Scientist: The target is an intracellular proteinase inhibitor BsuPI domain-containing protein, and the site lies across β-strands that mix acidic, basic and small polar side chains. How does a nanobody compete with water for such a surface?

The target sequence is MLDATLAATATDDGIALSLRIENPGPEPVTLDFRTGQRAEFTAYPAAEEGEGSDADRTDPVWRDGAGRMFTQALGSETVASGESVGYEGKWRDPPPGTYRIVGEVTATDRDVRAETVVDLG

The starting nanobody sequence is DVQLVESGGGLVQPGGSLRLSCAASGFTSGIGNMGWFRQAPGKEREFIGAIFAADGETYYADSEQGRFTISRDNSKNTLYLQMNSLRPEDTAVYYCAKWINGSASMRRVEGYDYWGQGTLVTVSS

Predicted complex (target, then binder):
Amino acid sequence: MLDATLAATATDDGIALSLRIENPGPEPVTLDFRTGQRAEFTAYPAAEEGEGSDADRTDPVWRDGAGRMFTQALGSETVASGESVGYEGKWRDPPPGTYRIVGEVTATDRDVRAETVVDLG
Amino acid sequence: DVQLVESGGGLVQPGGSLRLSCAASGFTSGIGNMGWFRQAPGKEREFIGAIFAADGETYYADSEQGRFTISRDNSKNTLYLQMNSLRPEDTAVYYCAKWINGSASMRRVEGYDYWGQGTLVTVSS
């Protein structure tokens, strides 16, 4: 079981995103990837109270991987017991607003993700 | 331009303390995931420790035994290495480095793609 932590930090020209994936378990965990992409970061409008109870219907307003080219090479990363790996992304020139940002590994058979909310003035 | 600049090195007596700084600029992701290394004369670069941007969690080489502390100040884009109880064998050039995004190799030089120029620490009477 892998643990995920996501931080979003304002910078001069956007939001810096950092995702840490930790293996607290006793055995190594291998993450398998289909491309060069290792993590994905997605921003959604923050849900208004009482509106749209089905969050799956909200379209994202930004995705870090959109329009980027990745190698089509298979890859893997092994996270030893007690070790971590870090993934970084950047949202440049985001519009003002409140957003829910999801960070996740792109591994083929793992659902490892974290979320955070960011207010942009 | 991406740039890392170490400072704070100098001459210090055994048992003394010293704080190194690493000013980071030009990175698209702010300070990011970072590490500290050192290189003594005639030796390979040696991992000291690393810090994760996501939560500030730190990791240290087993050999440090609690004498060194890594911290950061995100408002200044600066990474620090506090070194206490210094010994002559700590004499080395100290480097900060930026971790390759997604690498699981935080303890090895191959896991880092940007390096500072280094700052010399000399521990001597």
């Amino acid at each position: 079981m892998l643990d995920a932590t996501l931080a979003a930090t304002a910078t001069d020209d956007g939001i810096a995103l950092s995702l840490r994936i930790e293996n607290p378990g006793p055995e190594p965990v291998t993450l398998d990837f289909r491309t060069g992409q290792r993590a994905e970061f997605t921003a959604y409008p923050a849900a208004e109270e009482g509106e749209g109870s089905d969050a799956d219907r909200t379209d994202p307003v930004w995705r870090d991987g959109a329009g980027r080219m990745f190698t089509q090479a298979l890859g893997s990363e092994t996270v030893a017991s007690g070790e971590s790996v870090g993934y970084e992304g950047k949202w440049r020139d985001p519009p003002p607003g409140t957003y829910r940002i999801v960070g996740e590994v792109t591994a083929t058979d793992r659902d490892v993700r974290a979320e955070t909310v960011v207010d942009l003035g | 331009d991406v740039q890392l600049v170490e400072s704070g090195g100098g001459l210090v007596q055994p048992g003394g303390s010293l704080r190194l700084s690493c000013a980071a600029s030009g990175f698209t992701s702010g300070i990011g995931n970072m590490g500290w290394f050192r290189q003594a004369p005639g030796k390979e670069r040696e991992f000291i420790g690393a810090i994760f941007a996501a939560d500030g969690e730190t990791y240290y080489a087993d050999s440090e035994q609690g004498r060194f502390t890594i911290s950061r100040d995100n408002s200044k884009n600066t990474l620090y290495l506090q070194m206490n109880s210094l010994r002559p064998e700590d004499t080395a050039v100290y480097y900060c480095a930026k971790w390759i995004n997604g690498s699981a190799s935080m303890r090895r030089v191959e896991g880092y793609d940007y390096w500072g120029q280094g700052t010399l620490v000399t521990v001597s009477s």

Colleague: It has to replace the water it displaces with suitable partners. The structures and binding outcomes here are all computed predictions, with no assay behind them. Numbering runs sequentially along each chain, without an antibody scheme. In the starting model, the binder's CDR1 meets target Glu88 and Lys90, CDR2 gathers around target Arg20, and CDR3 follows the target strand from Glu83 to Glu88.

Scientist: The first round is K98E/S103Y, in CDR3. Binder Lys98 forms a salt bridge with target Glu88, while Ser103 grazes target Glu77 and Val85. Is predicted binding impaired by the pair?

Colleague: Yes, severely. The variant has no reliable bound arrangement. Placing an acid opposite Glu88 probably turns attraction into repulsion, but the tyrosine may contribute too. The starting design remains the current lead.

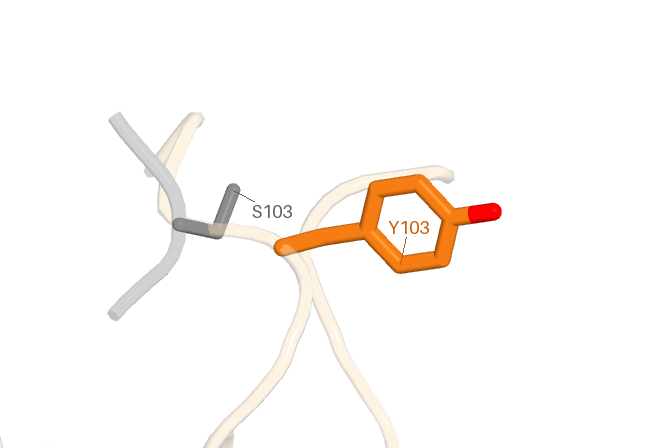
Binder edit S103Y, with the old side chain gray and the new one orange; target residues are blue in close-ups, but none is near enough here. Here and below, any dashes link polar atoms that lie close in one sampled model; the text follows the consensus of the predictions, so the two can differ.

Scientist: Binder Asn101, in CDR3, rests against target Tyr87 and Glu88 and hydrogen-bonds to the latter's backbone. Is predicted binding stronger or weaker with N101D?

Colleague: Much weaker, with no dependable placement on the target. Aspartate trades the amide's hydrogen-bond donor for a negative charge, which this version of the binder may accommodate poorly beside Glu88.

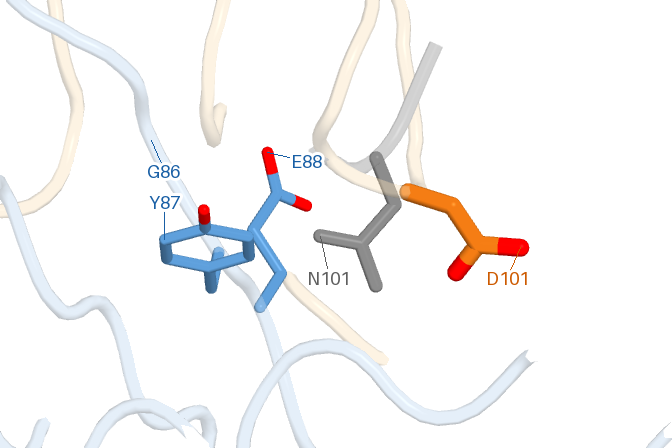
Binder edit N101D, with target Gly86, Tyr87 and Glu88.

Scientist: Binder Met106, also in CDR3, only brushes target Glu83. How would M106P change the interaction?

Colleague: It is predicted to weaken it greatly, and no convincing complex forms. So light a contact hardly explains that. Proline restricts the backbone and removes its amide hydrogen, so it may distort the loop.

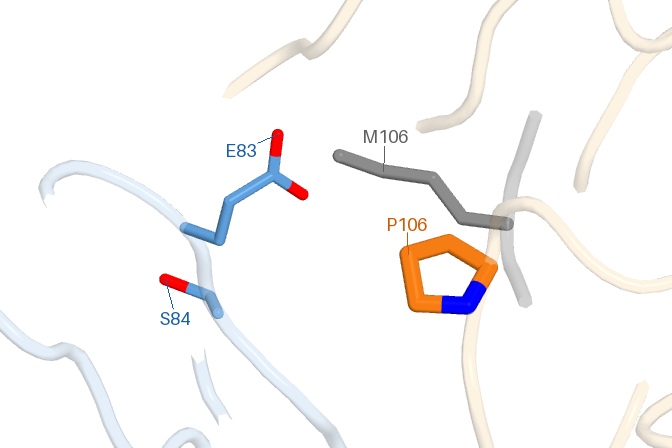
Binder edit M106P, with target Glu83 and Ser84.

Scientist: In CDR2, binder Asp55 lies against target Thr5 and Arg20, forming a salt bridge with the arginine. Is modelled binding impaired by D55W?

Colleague: Yes, heavily, and the binder's position becomes uncertain. Tryptophan removes the charge that pairs with Arg20 and adds a large ring system. Either could be responsible.

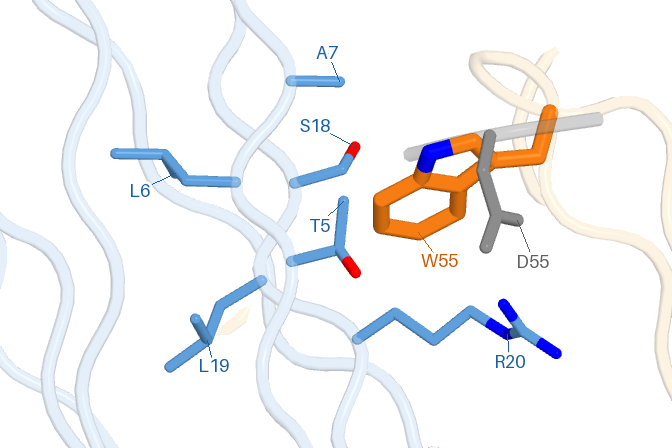
Binder edit D55W, with target residues including Thr5, Ser18 and Arg20.

Scientist: Nearby in CDR2, binder Glu57 also leans on target Arg20. Pick the word for the E57K variant's predicted binding: stronger or weaker?

Colleague: Stronger, so it becomes the current lead. Lys57 still lies against Arg20. Binder Tyr59 exchanges its hydrogen bond with Arg20 for one with the backbone of target Gly82, and binder Asn101 loses its packing and hydrogen bond with target Glu88. These shifts don't clearly explain the gain. The glutamate makes no salt bridge in the starting model, so its charge may be dispensable.

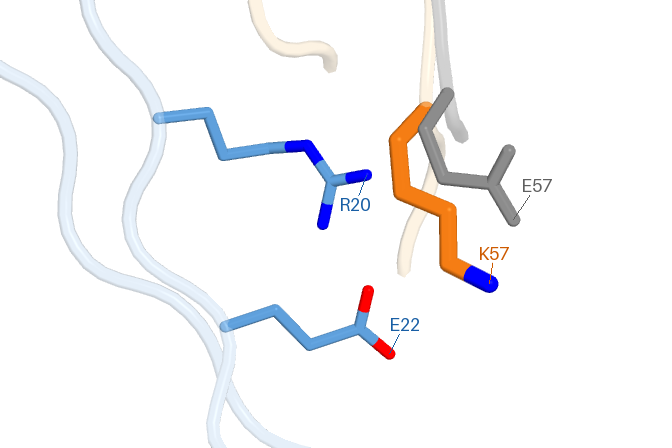
Binder edit E57K, with target Arg20 and Glu22.

Scientist: With Lys57 carried forward, binder Ala104 in CDR3 sits against target Glu77. How would A104Y change the interaction?

Colleague: It would weaken it sharply, the prediction says. The tyrosine only skims target Glu77 and Val85. Binder Tyr59 switches back from target Gly82 to Arg20, and binder Met106 and Arg107 gain packing against target Glu83. The ring probably cannot settle where a methyl group fits, and the added contacts don't compensate.

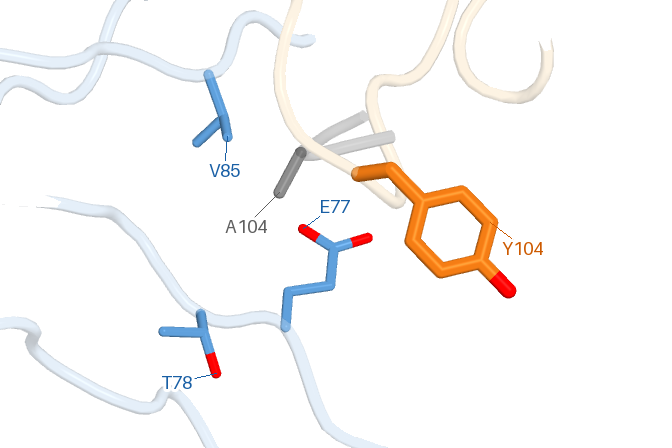
Binder edit A104Y, with target Glu77, Thr78 and Val85.

Scientist: Binder Arg107, in CDR3, makes a salt bridge with target Glu83. Is predicted binding impaired by R107N?

Colleague: Yes, greatly, and no trustworthy pose remains. Asparagine is neutral and much shorter, so loss of the salt bridge is the likely cause.

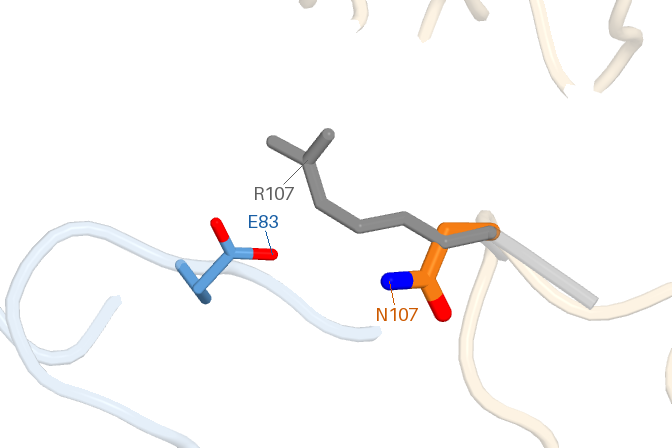
Binder edit R107N, with target Glu83.

Scientist: In the current lead, CDR3's Gly102 lightly touches target Glu77, Gly86 and Tyr87. Is computed binding stronger or weaker with G102W?

Colleague: Weaker. Tryptophan does lie against target Glu77 and Val85, while binder Tyr59 again trades target Gly82 for Arg20. Glycine may allow a close approach to the strand that is worth more than the extra packing.

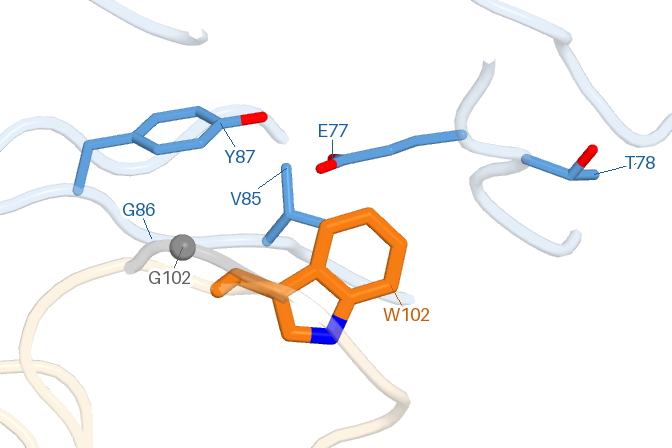
Binder edit G102W, with target residues including Glu77, Val85 and Gly86.

Scientist: Binder Ala54, in CDR2, nestles against target Thr5 and Ser18. How would A54N change the interaction?

Colleague: It is expected to weaken it drastically, leaving no well-defined complex. The larger, polar amide may crowd the strand surface without finding hydrogen-bond partners.

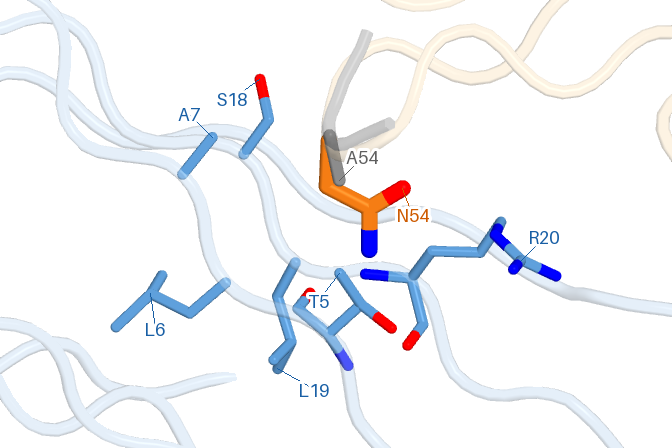
Binder edit A54N, with target residues including Thr5, Ser18 and Arg20.

Scientist: Back in CDR3, binder Asn101 now only grazes target Tyr87. Is modelled binding impaired by N101F?

Colleague: Yes, impaired. Phenylalanine makes only glancing contact with target Gly86. Binder Ser29 gains a hydrogen bond to target Glu88, while binder Tyr59 loses its bond to target Gly82. The ring seems to find no useful hydrophobic seat.

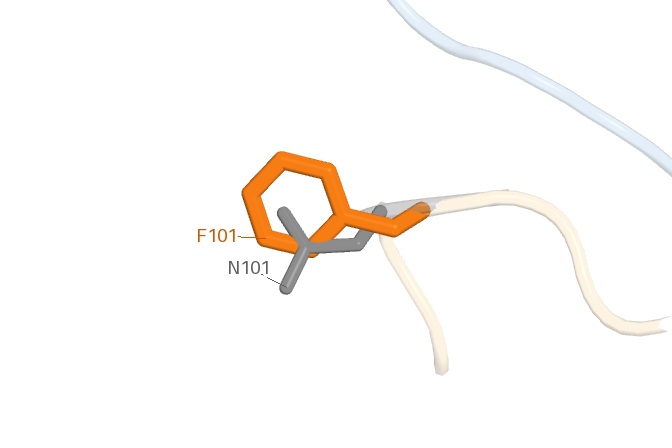
Binder edit N101F, with no target residue near enough to be drawn.

Scientist: Binder Gly30, in CDR1, has no consistent contact with the target. Which word fits predicted binding with G30S: stronger or weaker?

Colleague: Stronger, and G30S joins E57K in the current lead. The serine just brushes target Ala16, too little to explain the gain. It may steady CDR1, since serine permits fewer backbone conformations than glycine.

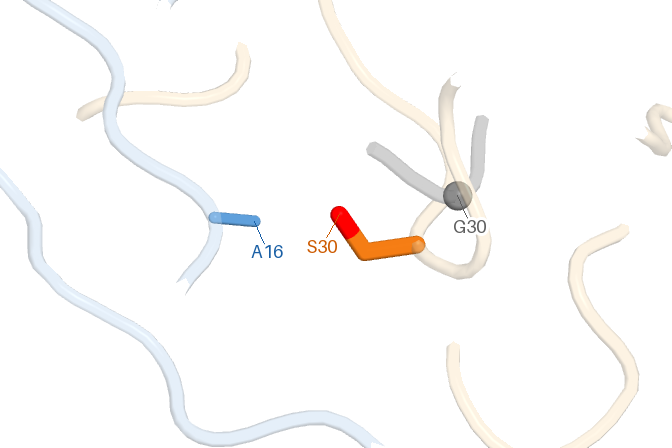
Binder edit G30S, with target Ala16.

Scientist: The next round is G32A/N101D. Binder Gly32 in CDR1 skims target Glu88, and binder Asn101 in CDR3 skims target Tyr87 and Glu88. How would the pair change the interaction?

Colleague: It is predicted to strengthen it, and both edits enter the current lead. Ala32 still only skims Glu88. Asp101 presses against Tyr87 and Glu88 and hydrogen-bonds to the Glu88 backbone, despite the neighbouring like charges. Binder Met106 gains packing with target Glu83. Binder Asn33 loses its packing and backbone hydrogen bond with Glu88, and binder Trp99 loses a hydrogen bond to the backbone of target Gly86.

N101D alone fares very poorly in the starting design, so its effect appears to depend on its surroundings. Ala32, Ser30 or Lys57 might help accommodate it, and neither new edit can take the credit alone.

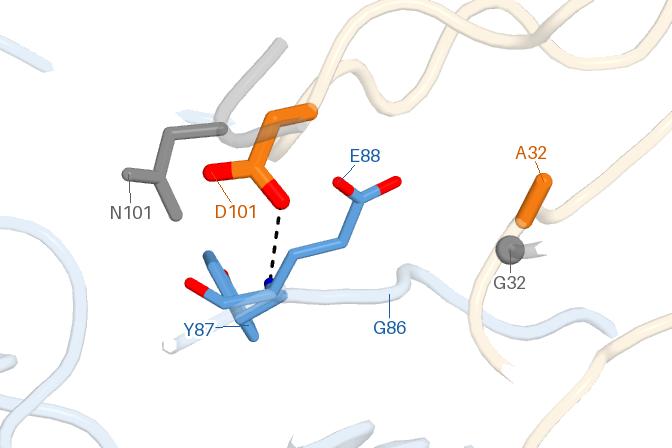
Binder edits G32A/N101D, with target Gly86, Tyr87 and Glu88.

Scientist: Binder Trp99, in CDR3, now has only faint contact with target Ser84 and Val85. Is predicted binding impaired by W99L?

Colleague: Yes, severely, and the binder cannot be placed reliably. Its target contacts don't account for this. The indole may support the shape of CDR3 in a way the smaller leucine cannot.

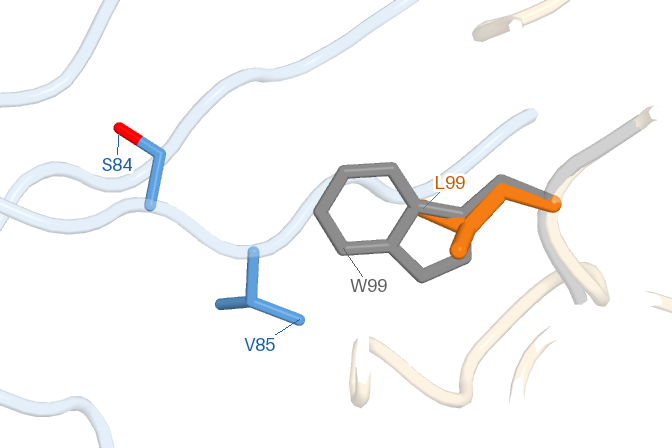
Binder edit W99L, with target Ser84 and Val85.

Scientist: In the current lead, CDR3's Gly102 hydrogen-bonds to target Gly86, backbone to backbone. Is modelled binding stronger or weaker with G102T?

Colleague: Far weaker, with no settled pose. Threonine branches right beside the backbone and probably obstructs its approach to the strand. That fits the loss with tryptophan here too.

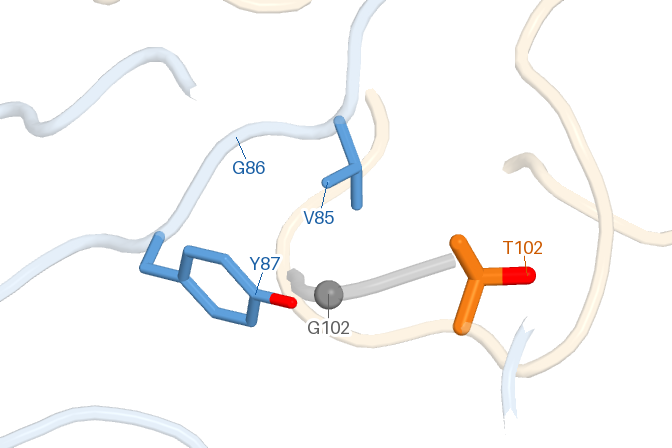
Binder edit G102T, with target Val85, Gly86 and Tyr87.

Scientist: Binder Asp55 still contacts target Thr5 and pairs with target Arg20, while binder Gly102 bonds to target Gly86. How would D55R/G102I change the interaction?

Colleague: It would weaken it greatly in the prediction, with no credible complex. Arginine would face another positive charge, and isoleucine could crowd the backbone contact. Both are plausible causes, and this round can't separate them.

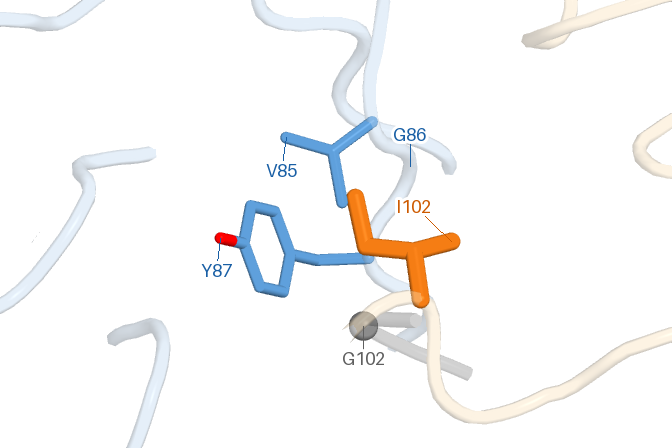
Binder edit G102I, with target Val85, Gly86 and Tyr87.

Scientist: D55E/K98T alters the binder's salt-bridge partners for target Arg20 and Glu88, in CDR2 and CDR3 respectively. Is computed binding impaired?

Colleague: Yes, heavily, and no clear bound arrangement emerges. Glutamate keeps the charge but may be too long, while threonine cannot form the salt bridge to Glu88. Whether D55E alone would be tolerated remains open.

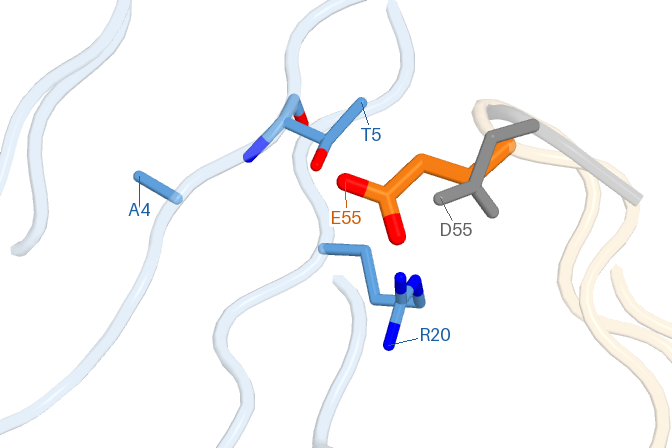
Binder edit D55E, with target Ala4, Thr5 and Arg20.

Scientist: Binder Ala53, in CDR2, just reaches target Ser18. Stronger or weaker predicted binding for A53V?

Colleague: Much weaker, without a dependable pose. The slight contact offers little explanation. Valine's extra methyl groups may displace the neighbouring binder residues Phe52 and Ala54 from the target.

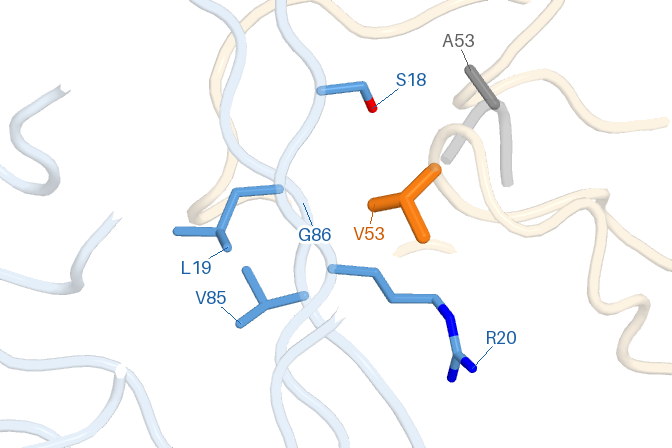
Binder edit A53V, with target residues including Ser18, Arg20 and Val85.

Scientist: Binder Lys98, in CDR3, retains its salt bridge with target Glu88. How would K98N change the interaction?

Colleague: It is predicted to weaken it sharply, leaving the binder's placement unresolved. This edit isolates the position and suggests that the long, positive side chain matters. Its loss could also explain the paired edits containing K98E and K98T, though it doesn't clear their partners.

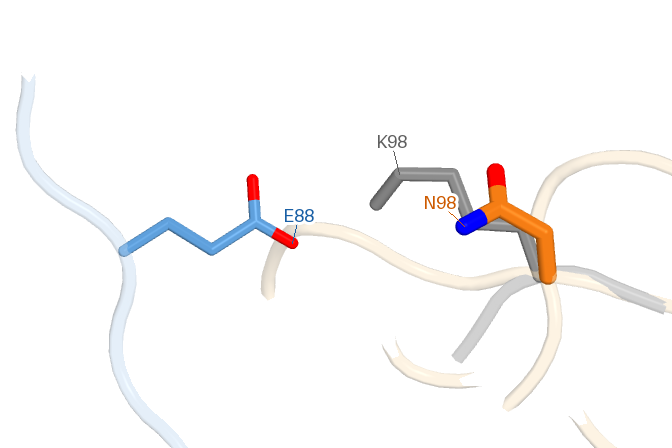
Binder edit K98N, with target Glu88.

Scientist: Which design ranks best overall?

Colleague: The one carrying G30S/G32A/E57K/N101D. Its predicted binding is far better than the starting design's, and its interface is modelled with confidence.

Its sequence is DVQLVESGGGLVQPGGSLRLSCAASGFTSSIANMGWFRQAPGKEREFIGAIFAADGKTYYADSEQGRFTISRDNSKNTLYLQMNSLRPEDTAVYYCAKWIDGSASMRRVEGYDYWGQGTLVTVSS

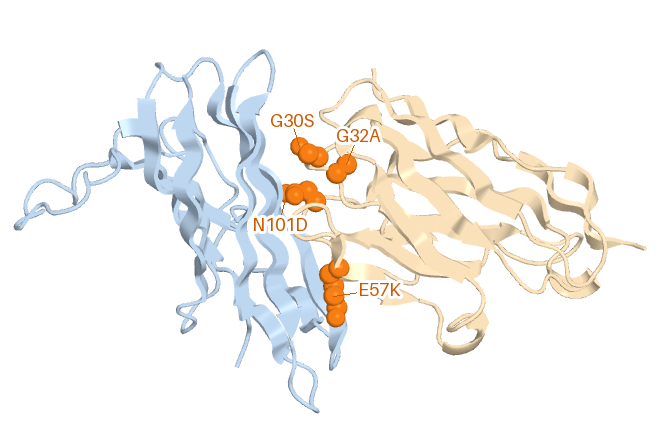
The whole final complex, with the target pale blue, the binder pale orange and the side chains that differ from the start as orange spheres.

Scientist: What does this target want from a binder?

Colleague: The predictions favor well-placed charge pairs: binder Asp55 with target Arg20, binder Lys98 with target Glu88, and binder Arg107 with target Glu83. Between them, binder Phe52 covers target Arg20 and Ser84 through Gly86, while binder Tyr59 hydrogen-bonds to target Arg20, Ser84 and the Gly82 backbone. Neither aromatic is varied, so their importance is inferred from contacts alone.

They also favor small binder residues where the loops approach the strands: glycine at 102 for the backbone bond to target Gly86, and alanine at 53, 54 and 104. Lysine is preferred to glutamate at binder position 57 and serine to glycine at 30. Asp101 is favored only in the design that also has Ala32 and those two edits, so nearby charge alone is a poor guide.

The changes to avoid, by these predictions, are removing the salt bridges, enlarging those small residues, and putting phenylalanine at binder position 101, leucine at 99 or proline at 106. Even a residue that hardly meets the target may be holding its loop in shape.